# Side-chain changes in a minibinder against a Bacillus WYL domain-containing protein

Target, a WYL domain-containing protein from Bacillus: MNTFQLQFQRLLEKDQAAEIIYLASNGELSHRVIHVKEVTPYYIRAYCNLRKTTRTFSLQNILSVFPKQAKRISPHHVAAW

Starting minibinder, 76 residues: MKVYYLKKKNYQVTVAVSEKQKKLLFMVEKEEKGEQYLYRGEEDVDSEYSIDSLDVEKGILTLIDKNGKKLEFKLN

Predicted structure:
Amino acid sequence: MNTFQLQFQRLLEKDQAAEIIYLASNGELSHRVIHVKEVTPYYIRAYCNLRKTTRTFSLQNILSVFPKQAKRISPHHVAAW
Amino acid sequence: MKVYYLKKKNYQVTVAVSEKQKKLLFMVEKEEKGEQYLYRGEEDVDSEYSIDSLDVEKGILTLIDKNGKKLEFKLN
């Protein structure tokens, strides 16, 4: 069982948005804000803020899932050593 | 493409690196007194980085490549 499946099921039940790292089929990584509409063992259907539509996301292509937070953190500082 | 996960104290970290895009993405969730804080970032990179350390006291995530070059991200 995919551990994200349980997280998405809880988000669906709470009608709560999530922020994910998503790997698109062309190999591109991106941050996405989604609203889950359906959860299965293999995929979710979710409204995607970036695409402005409900899409199917394979659970294999989702790399991390976090409930959307009220507080955002400013861009990071980079230091090279 | 490589992904690295770290759980340390009240932090959960995900770092994903795409050599094709030359891009690194990260997300960090911090839980404190029942509240959750999300930190996220994106960086253009010319090599593959992995997680070097997370300083929970200072809130600093450090990544390192094979040559010893480091990237440091402040999480507040």
């Amino acid at each position: 069982m995919n551990t994200f499946q349980l997280q998405f099921q809880r988000l669906l039940e709470k009608d709560q948005a999530a922020e994910i790292i998503y790997l698109a089929s062309n190999g591109e990584l991106s941050h996405r804000v989604i609203h889950v509409k359906e959860v299965t063992p293999y995929y979710i259907r979710a409204y995607c803020n970036l695409r402005k539509t409900t899409r199917t996301f394979s659970l294999q292509n989702i790399l991390s899932v976090f409930p959307k937070q009220a507080k955002r953190i400013s861009p990071h500082h980079v230091a090279a050593w | 493409m490589k992904v690295y996960y770290l759980k340390k104290k009240n932090y959960q970290v995900t770092v994903a690196v795409s050599e094709k895009q030359k891009k690194l993405l990260f997300m960090v969730e911090k839980e404190e007194k029942g509240e959750q804080y999300l930190y996220r970032g994106e960086e253009d990179v010319d090599s593959e980085y992995s997680i070097d350390s997370l300083d929970v006291e200072k809130g600093i995530l450090t990544l390192i490549d094979k040559n010893g070059k480091k990237l440091e991200f402040k999480l507040n």

The site spans target strands that display I21, L29, L63 and F66 alongside polar E19, H31 and S64, and includes the turn at N26 and the C-terminal stretch from K71 to W81. In the starting design, binder strands 2 to 4 cover the target strands, with binder L25 and M27 in the middle and binder R40 forming a salt bridge to target E19.

All structures and binding outcomes here come from computation, not experiment. Each round modifies the incumbent, the best design so far, and is judged against it.

## 1. F26N/E72Q/K74N

F26N/E72Q/K74N is a far poorer predicted binder than the starting design. Binder F26 only grazes target I21 and H31, and binder E72 and K74 only graze the target's tail, yet the variant cannot be placed reliably. Such light contacts do not explain the loss.

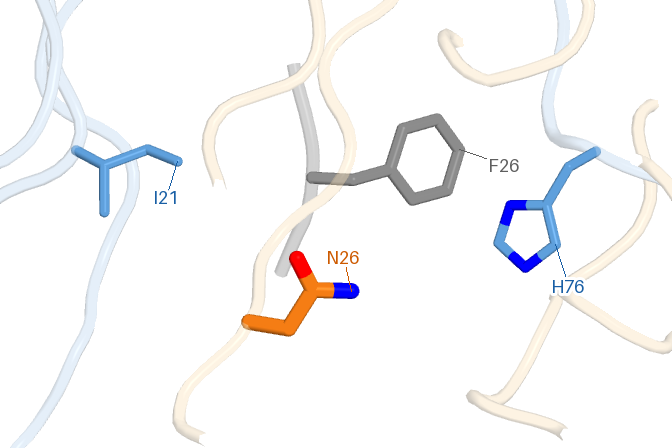
F26N, overlaid on the earlier pose near target I21 and H76, with the old side chain gray, the new one orange and target residues blue. Here and below, any dashes link polar atoms that lie close in one sampled model; the text goes by what most predictions agree on, which may be fewer bonds.

## 2. Q12N/V13I

Q12N/V13I gives a better predicted binder and becomes the incumbent. On binder strand 2, the shorter N12 rests against target F66, which Q12 hardly reached, while position 13 has no persistent contact in either form. Closer packing or isoleucine's added bulk within the binder could be responsible.

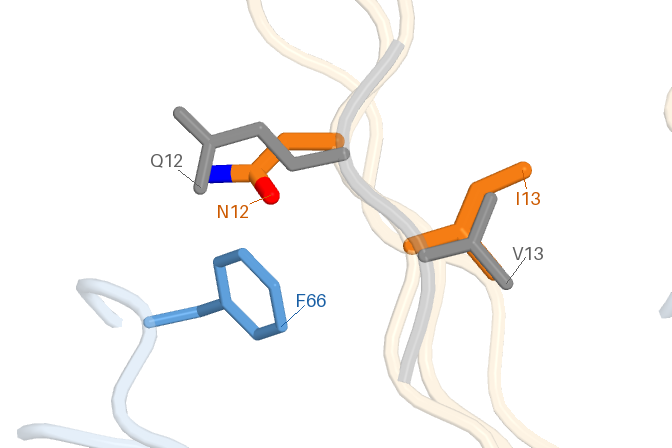
Q12N/V13I with target F66.

## 3. L25Y/M27H

With L25Y/M27H, the design is a poorer predicted binder. On binder strand 3, Y25 keeps leucine's contacts and adds target I21 and a hydrogen bond to the target L29 backbone. Binder H27 trades target H31 and F66 for a hydrogen bond to S64. Binder N12, T14 and Q36 each lose packing, which may outweigh the new bonds.

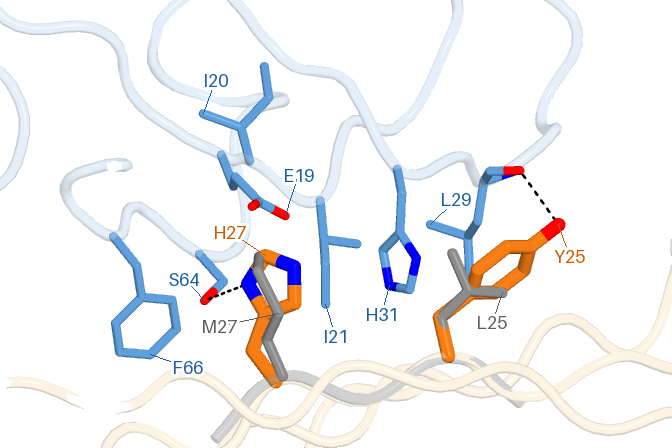
L25Y/M27H with target E19, I20, I21, L29, H31, S64 and F66.

## 4. N12K/Y39R/K70F

A poorer predicted binder results from N12K/Y39R/K70F. The original residues meet target F66, I73 and W81, respectively. None of the replacements holds a contact, and the binder changes position, plausibly because it loses these supports together.

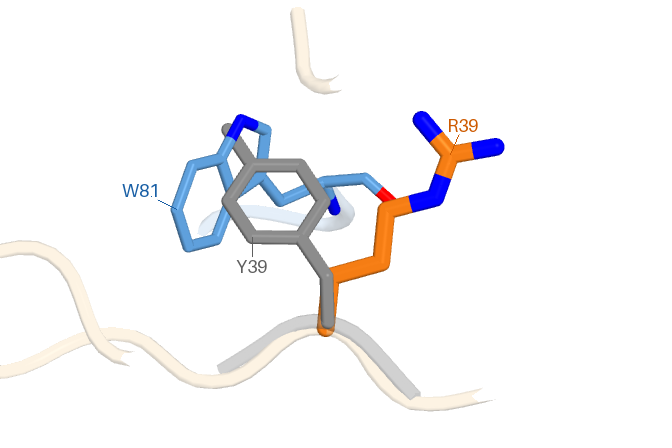
Y39R with target W81, the earlier binder overlaid on the new pose.

## 5. Q21Y/M27H

Q21Y/M27H is a better predicted binder and is carried forward. In a binder loop, Y21 exchanges glutamine's hydrogen bond to the target L29 backbone for one to the N26 backbone, and lies across target G27 and E28. Binder H27 again bonds to target S64. Round 3 shares M27H and the same parent, so Q21Y is a more favorable companion than L25Y, perhaps because a flat ring suits the exposed backbone around a glycine.

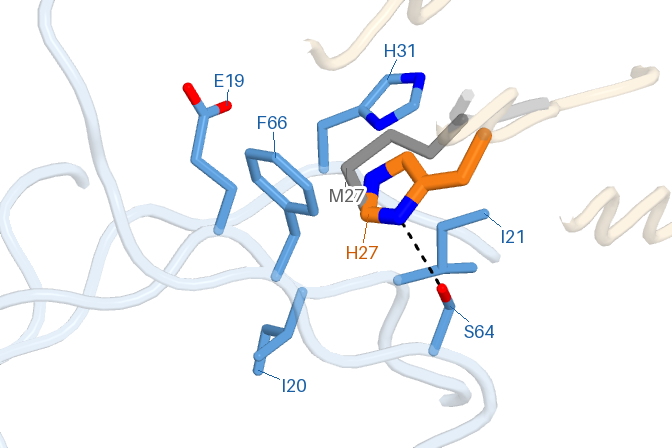
M27H with target E19, I20, I21, H31, S64 and F66.

## 6. E29F/V56I

E29F/V56I yields a comparable predicted binder, so the incumbent stays. On binder strand 3, F29 retains target F66 and adds P67, while binder loop position 56 remains out of contact. The extra nonpolar contact brings no evident net benefit.

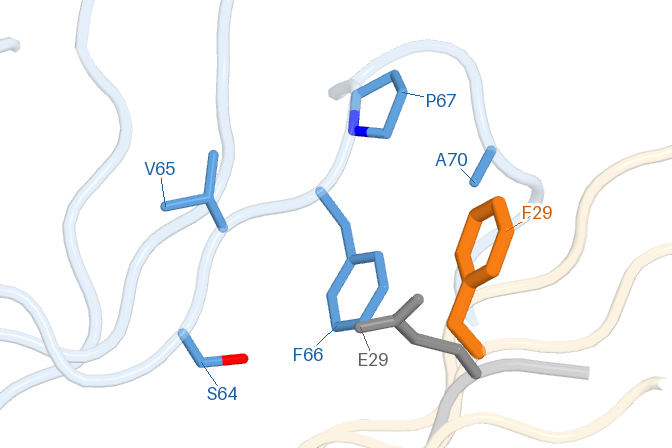
E29F with target S64, V65, F66, P67 and A70.

## 7. Y21K/K30E

Y21K/K30E makes a poorer predicted binder. Binder K21 keeps only target G27, losing E28 and the bond to the N26 backbone, and neighboring binder K20 also releases that backbone. Binder position 30 has no lasting contact either way, so a loosened loop is the likelier cause.

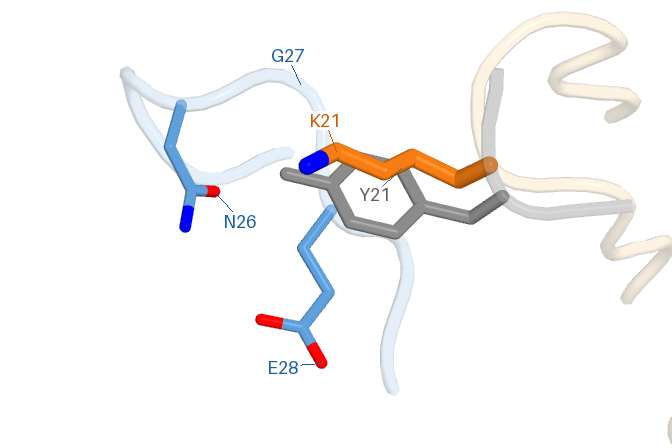
Y21K with target N26, G27 and E28.

## 8. L25A/K70E/L71M

The L25A/K70E/L71M variant is a much poorer predicted binder. Binder A25 still reaches target I21 and L29 but falls short of S30 and H31. The changed strand 7 positions are out of contact before and after, which points to leucine's lost bulk without isolating it.

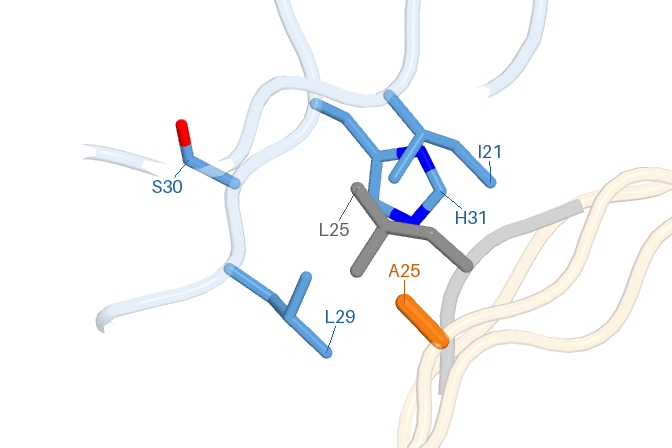
L25A with target I21, L29, S30 and H31.

## 9. L25N/E72Q/F73S

L25N/E72Q/F73S is also a far poorer predicted binder, with no dependable placement. Asparagine puts a polar amide where binder L25 covered target I21 and L29, probably an unfavorable burial. Binder E72 and F73 have no stable target contacts in the incumbent, although removing the ring could affect the binder's fold.

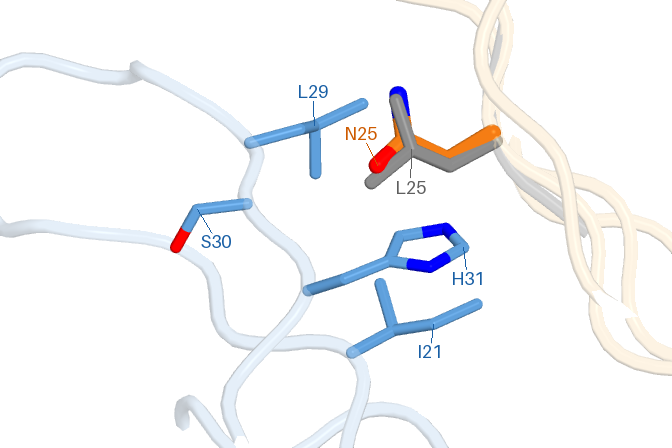
L25N with target I21, L29, S30 and H31.

## 10. H27T/Q36S

H27T/Q36S produces a much poorer predicted binder. Binder T27 bonds to target H31 and touches F66, but gives up histidine's contacts with target E19, I20, I21 and S64. On binder strand 4, S36 loses target F66 and only brushes K71. Both smaller side chains appear to leave the interface underfilled.

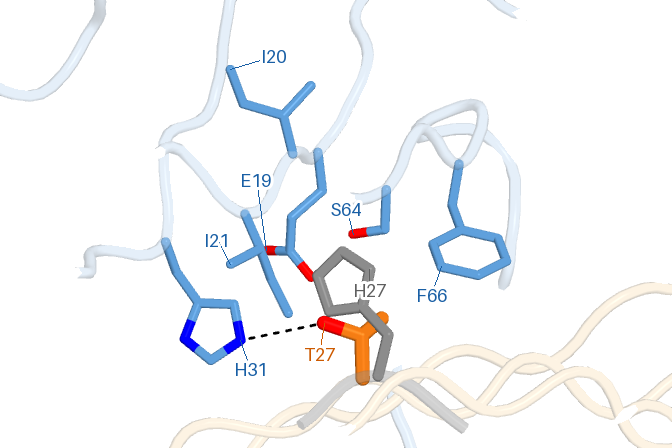
H27T with target E19, I20, I21, H31, S64 and F66.

## 11. A16I/Y21F

After A16I/Y21F, the design is a far poorer predicted binder, and its position on the target is uncertain. Binder A16, on strand 2, sits against target L29, where isoleucine may not fit. Binder F21 lacks the hydroxyl that presumably bonds to the target N26 backbone. Either change could be responsible.

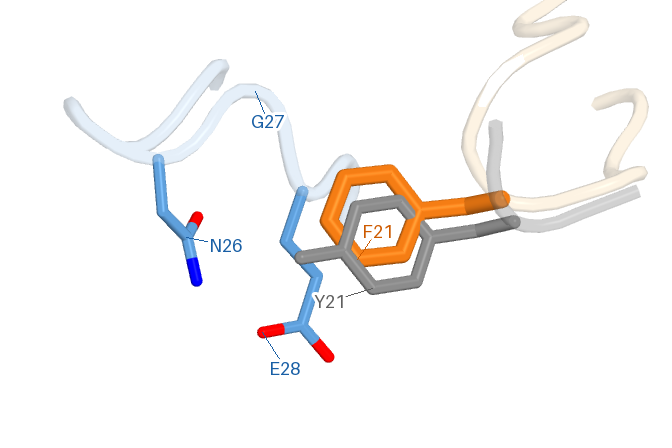
Y21F with target N26, G27 and E28.

## 12. E35R/G41E

E35R/G41E is a much poorer predicted binder. On binder strand 4, G41 has a backbone hydrogen bond to target H31 that E41 lacks, while position 35 merely swaps a glancing contact with target K71 for one with Q69. The binder moves, gaining a salt bridge from its K23 to target E28 but losing the K20 bond to target N26. Position 41 may have little room for a side chain.

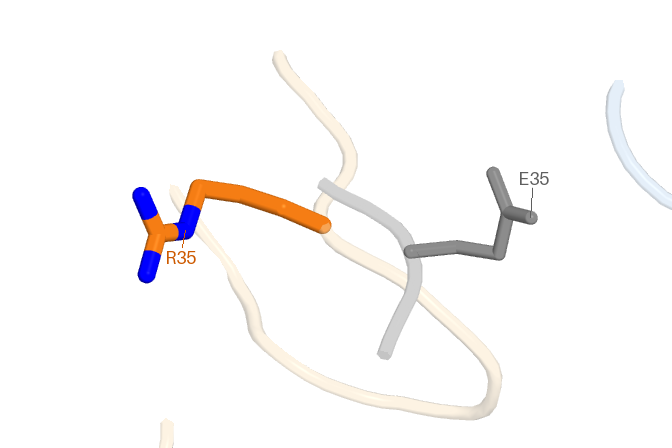
E35R, with the earlier binder overlaid on the new pose and no target residue near enough to draw.

## 13. M1N/E35P/K70N

M1N/E35P/K70N gives a poorer predicted binder. Binder M1 covers target L23, L29 and L63, whereas N1 keeps only L29 and bonds to the target G27 backbone. Binder P35 and N70 hold no contacts. The binder settles differently, and its K20 and Y21 both release target N26. Uncovering the leucines is a plausible cost, as is proline within a strand.

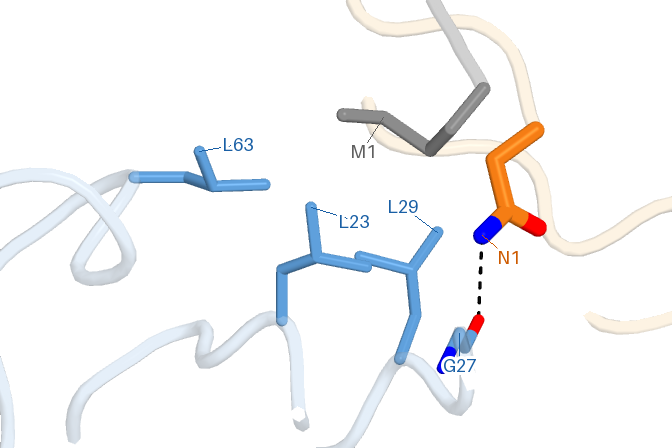
M1N with target L23, G27, L29 and L63.

## 14. E29F/L38F/K74E

E29F/L38F/K74E is a better predicted binder and replaces the incumbent. Binder F29 and F38 both meet target F66, and F38 keeps target E19 while adding backbone hydrogen bonds with target K71 and I73. On binder strand 7, E74 gains backbone pairing with target H76. Aromatic packing may help align the target's tail along the binder. E29F brings no net gain in round 6, which hints that the other changes or the combination matter.

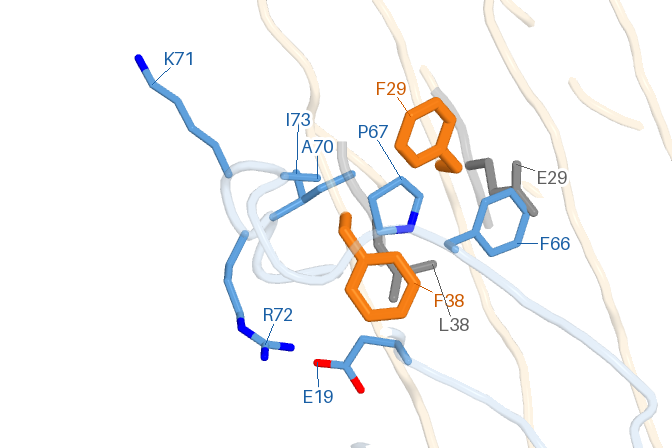
E29F/L38F with target E19, F66, P67, A70, K71, R72 and I73.

## 15. F26I/H27K

F26I/H27K leaves a far poorer predicted binder, for which no reliable complex emerges. Binder H27 spans target E19, I20, I21, S64 and F66, and lysine may bury its charge poorly there despite the nearby glutamate. As in round 1, binder F26 is also replaced, so it may have a structural role.

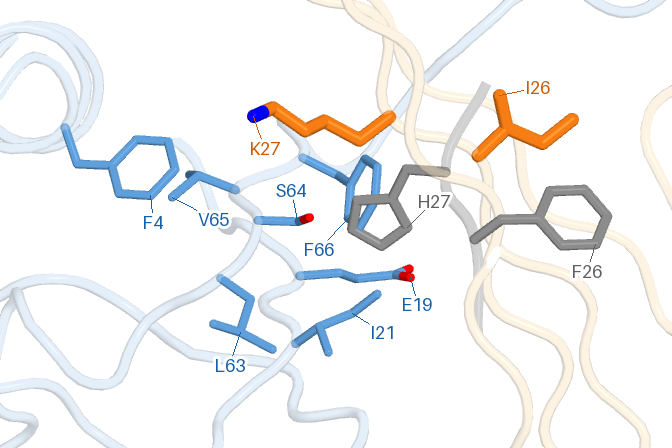
F26I/H27K with target F4, E19, I21, L63, S64, V65 and F66.

## 16. F73D/E74I

The F73D/E74I variant is a poorer predicted binder. Binder strand 7 loses both the F73 contact with target H77 and the E74 pairing with target H76. The binder is displaced, and its F38 no longer pairs with target K71 and I73, suggesting that the tail contacts depend on one another.

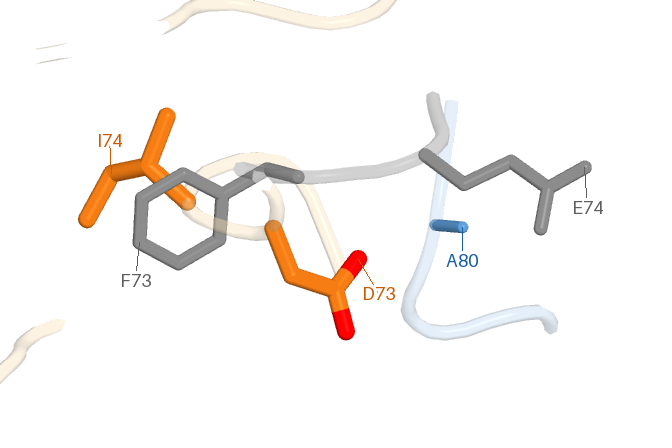
F73D/E74I with target A80, the earlier binder overlaid on the new pose.

## 17. L71I/E74K

L71I/E74K is a roughly equivalent predicted binder and is not retained. Binder position 71 switches from target A80 to H77, and binder F38 loses its bond to target K71. Binder K74 preserves the backbone pairing with target H76, so that pairing does not require glutamate.

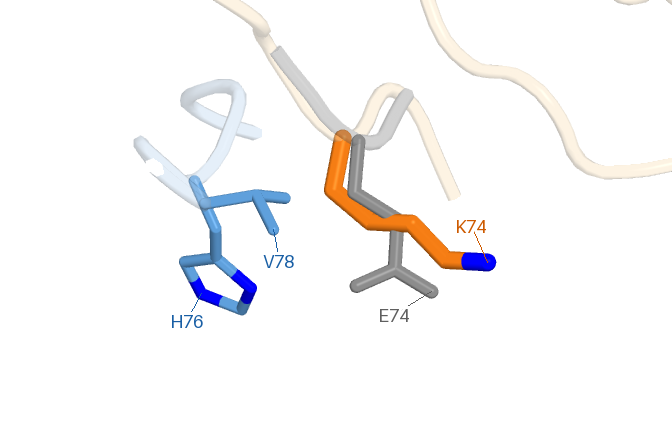
E74K with target H76 and V78.

## 18. N12D/S18Q

N12D/S18Q results in a poorer predicted binder. On binder strand 2, D12 still meets target F66, and Q18 adds hydrogen bonds to the target G27 and L29 backbones. However, binder A16, K20 and Y21 lose target L29, N26 and E28, respectively. The longer glutamine may push its neighbors away.

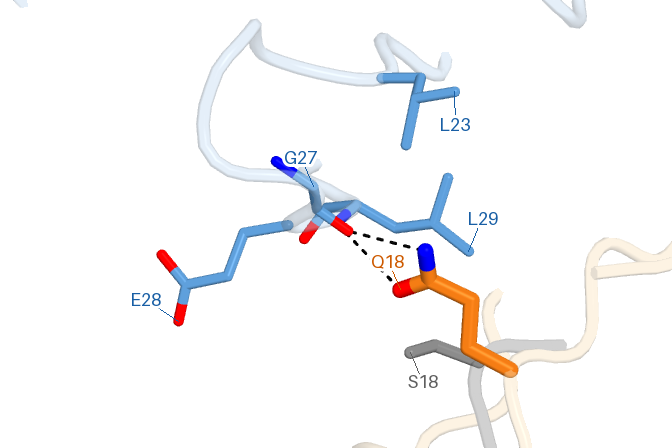
S18Q with target L23, G27, E28 and L29.

## 19. V28Y/E35Q

With V28Y/E35Q, the design is a poorer predicted binder. Neutral binder Q35 loses the salt bridge that E35 now makes with target K71, and binder Y28 loses valine's faint contact with target I73. Binder Y37 and M1 also lose packing. The missing charge is a plausible cause, though it is not tested alone.

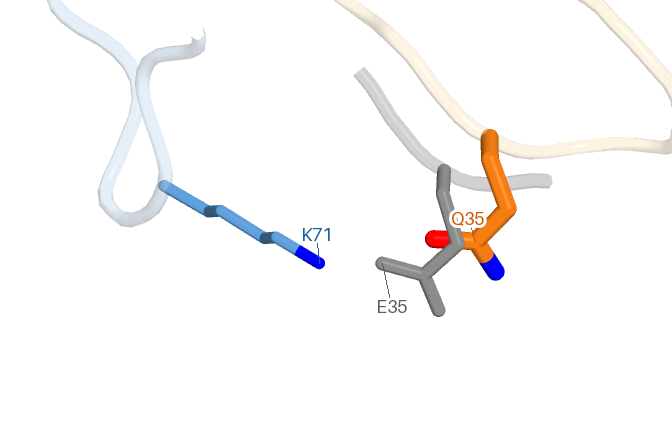
E35Q with target K71.

## Final design

The best design comes from round 14. It carries Q12N/V13I/Q21Y/M27H/E29F/L38F/K74E and is a far better predicted binder than the start.

Final sequence: MKVYYLKKKNYNITVAVSEKYKKLLFHVFKEEKGEQYFYRGEEDVDSEYSIDSLDVEKGILTLIDKNGKKLEFELN

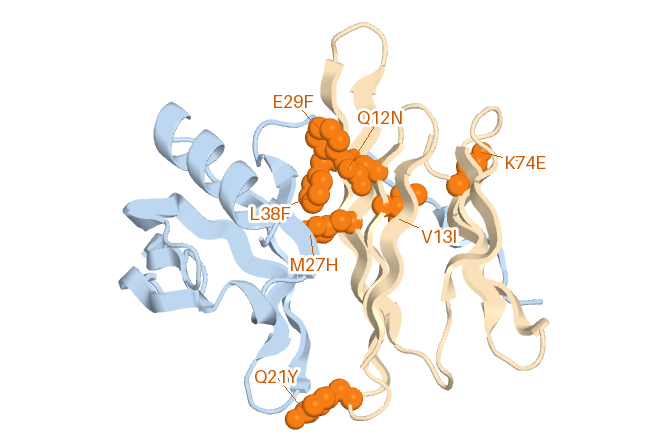
The final complex, with the target pale blue, the binder pale orange and side chains that differ from the start as orange spheres.

## What the target wants

Because changes come in groups, preferences at single positions are inferences. At the center, the predictions favor binder L25 over target I21, L29, S30 and H31, and binder H27 bonded to target S64. Near the target's N26 turn and neighboring leucines, they favor tyrosine at binder position 21, a nonpolar M1 and small residues at 16 and 18.

Toward the target's tail, they favor binder F29 and F38 together around target F66, an acid at binder position 35 opposite target K71, and aromatic binder Y39 and F73. Backbone pairing from binder strands 4 and 7 holds this stretch, with either glutamate or lysine tolerated at binder position 74.

The predictions disfavor small or polar residues at binder position 25, threonine or lysine at 27, and replacement of binder F26 or G41. They also disfavor new hydrogen bonds that come at the expense of the binder loop's hold on target N26.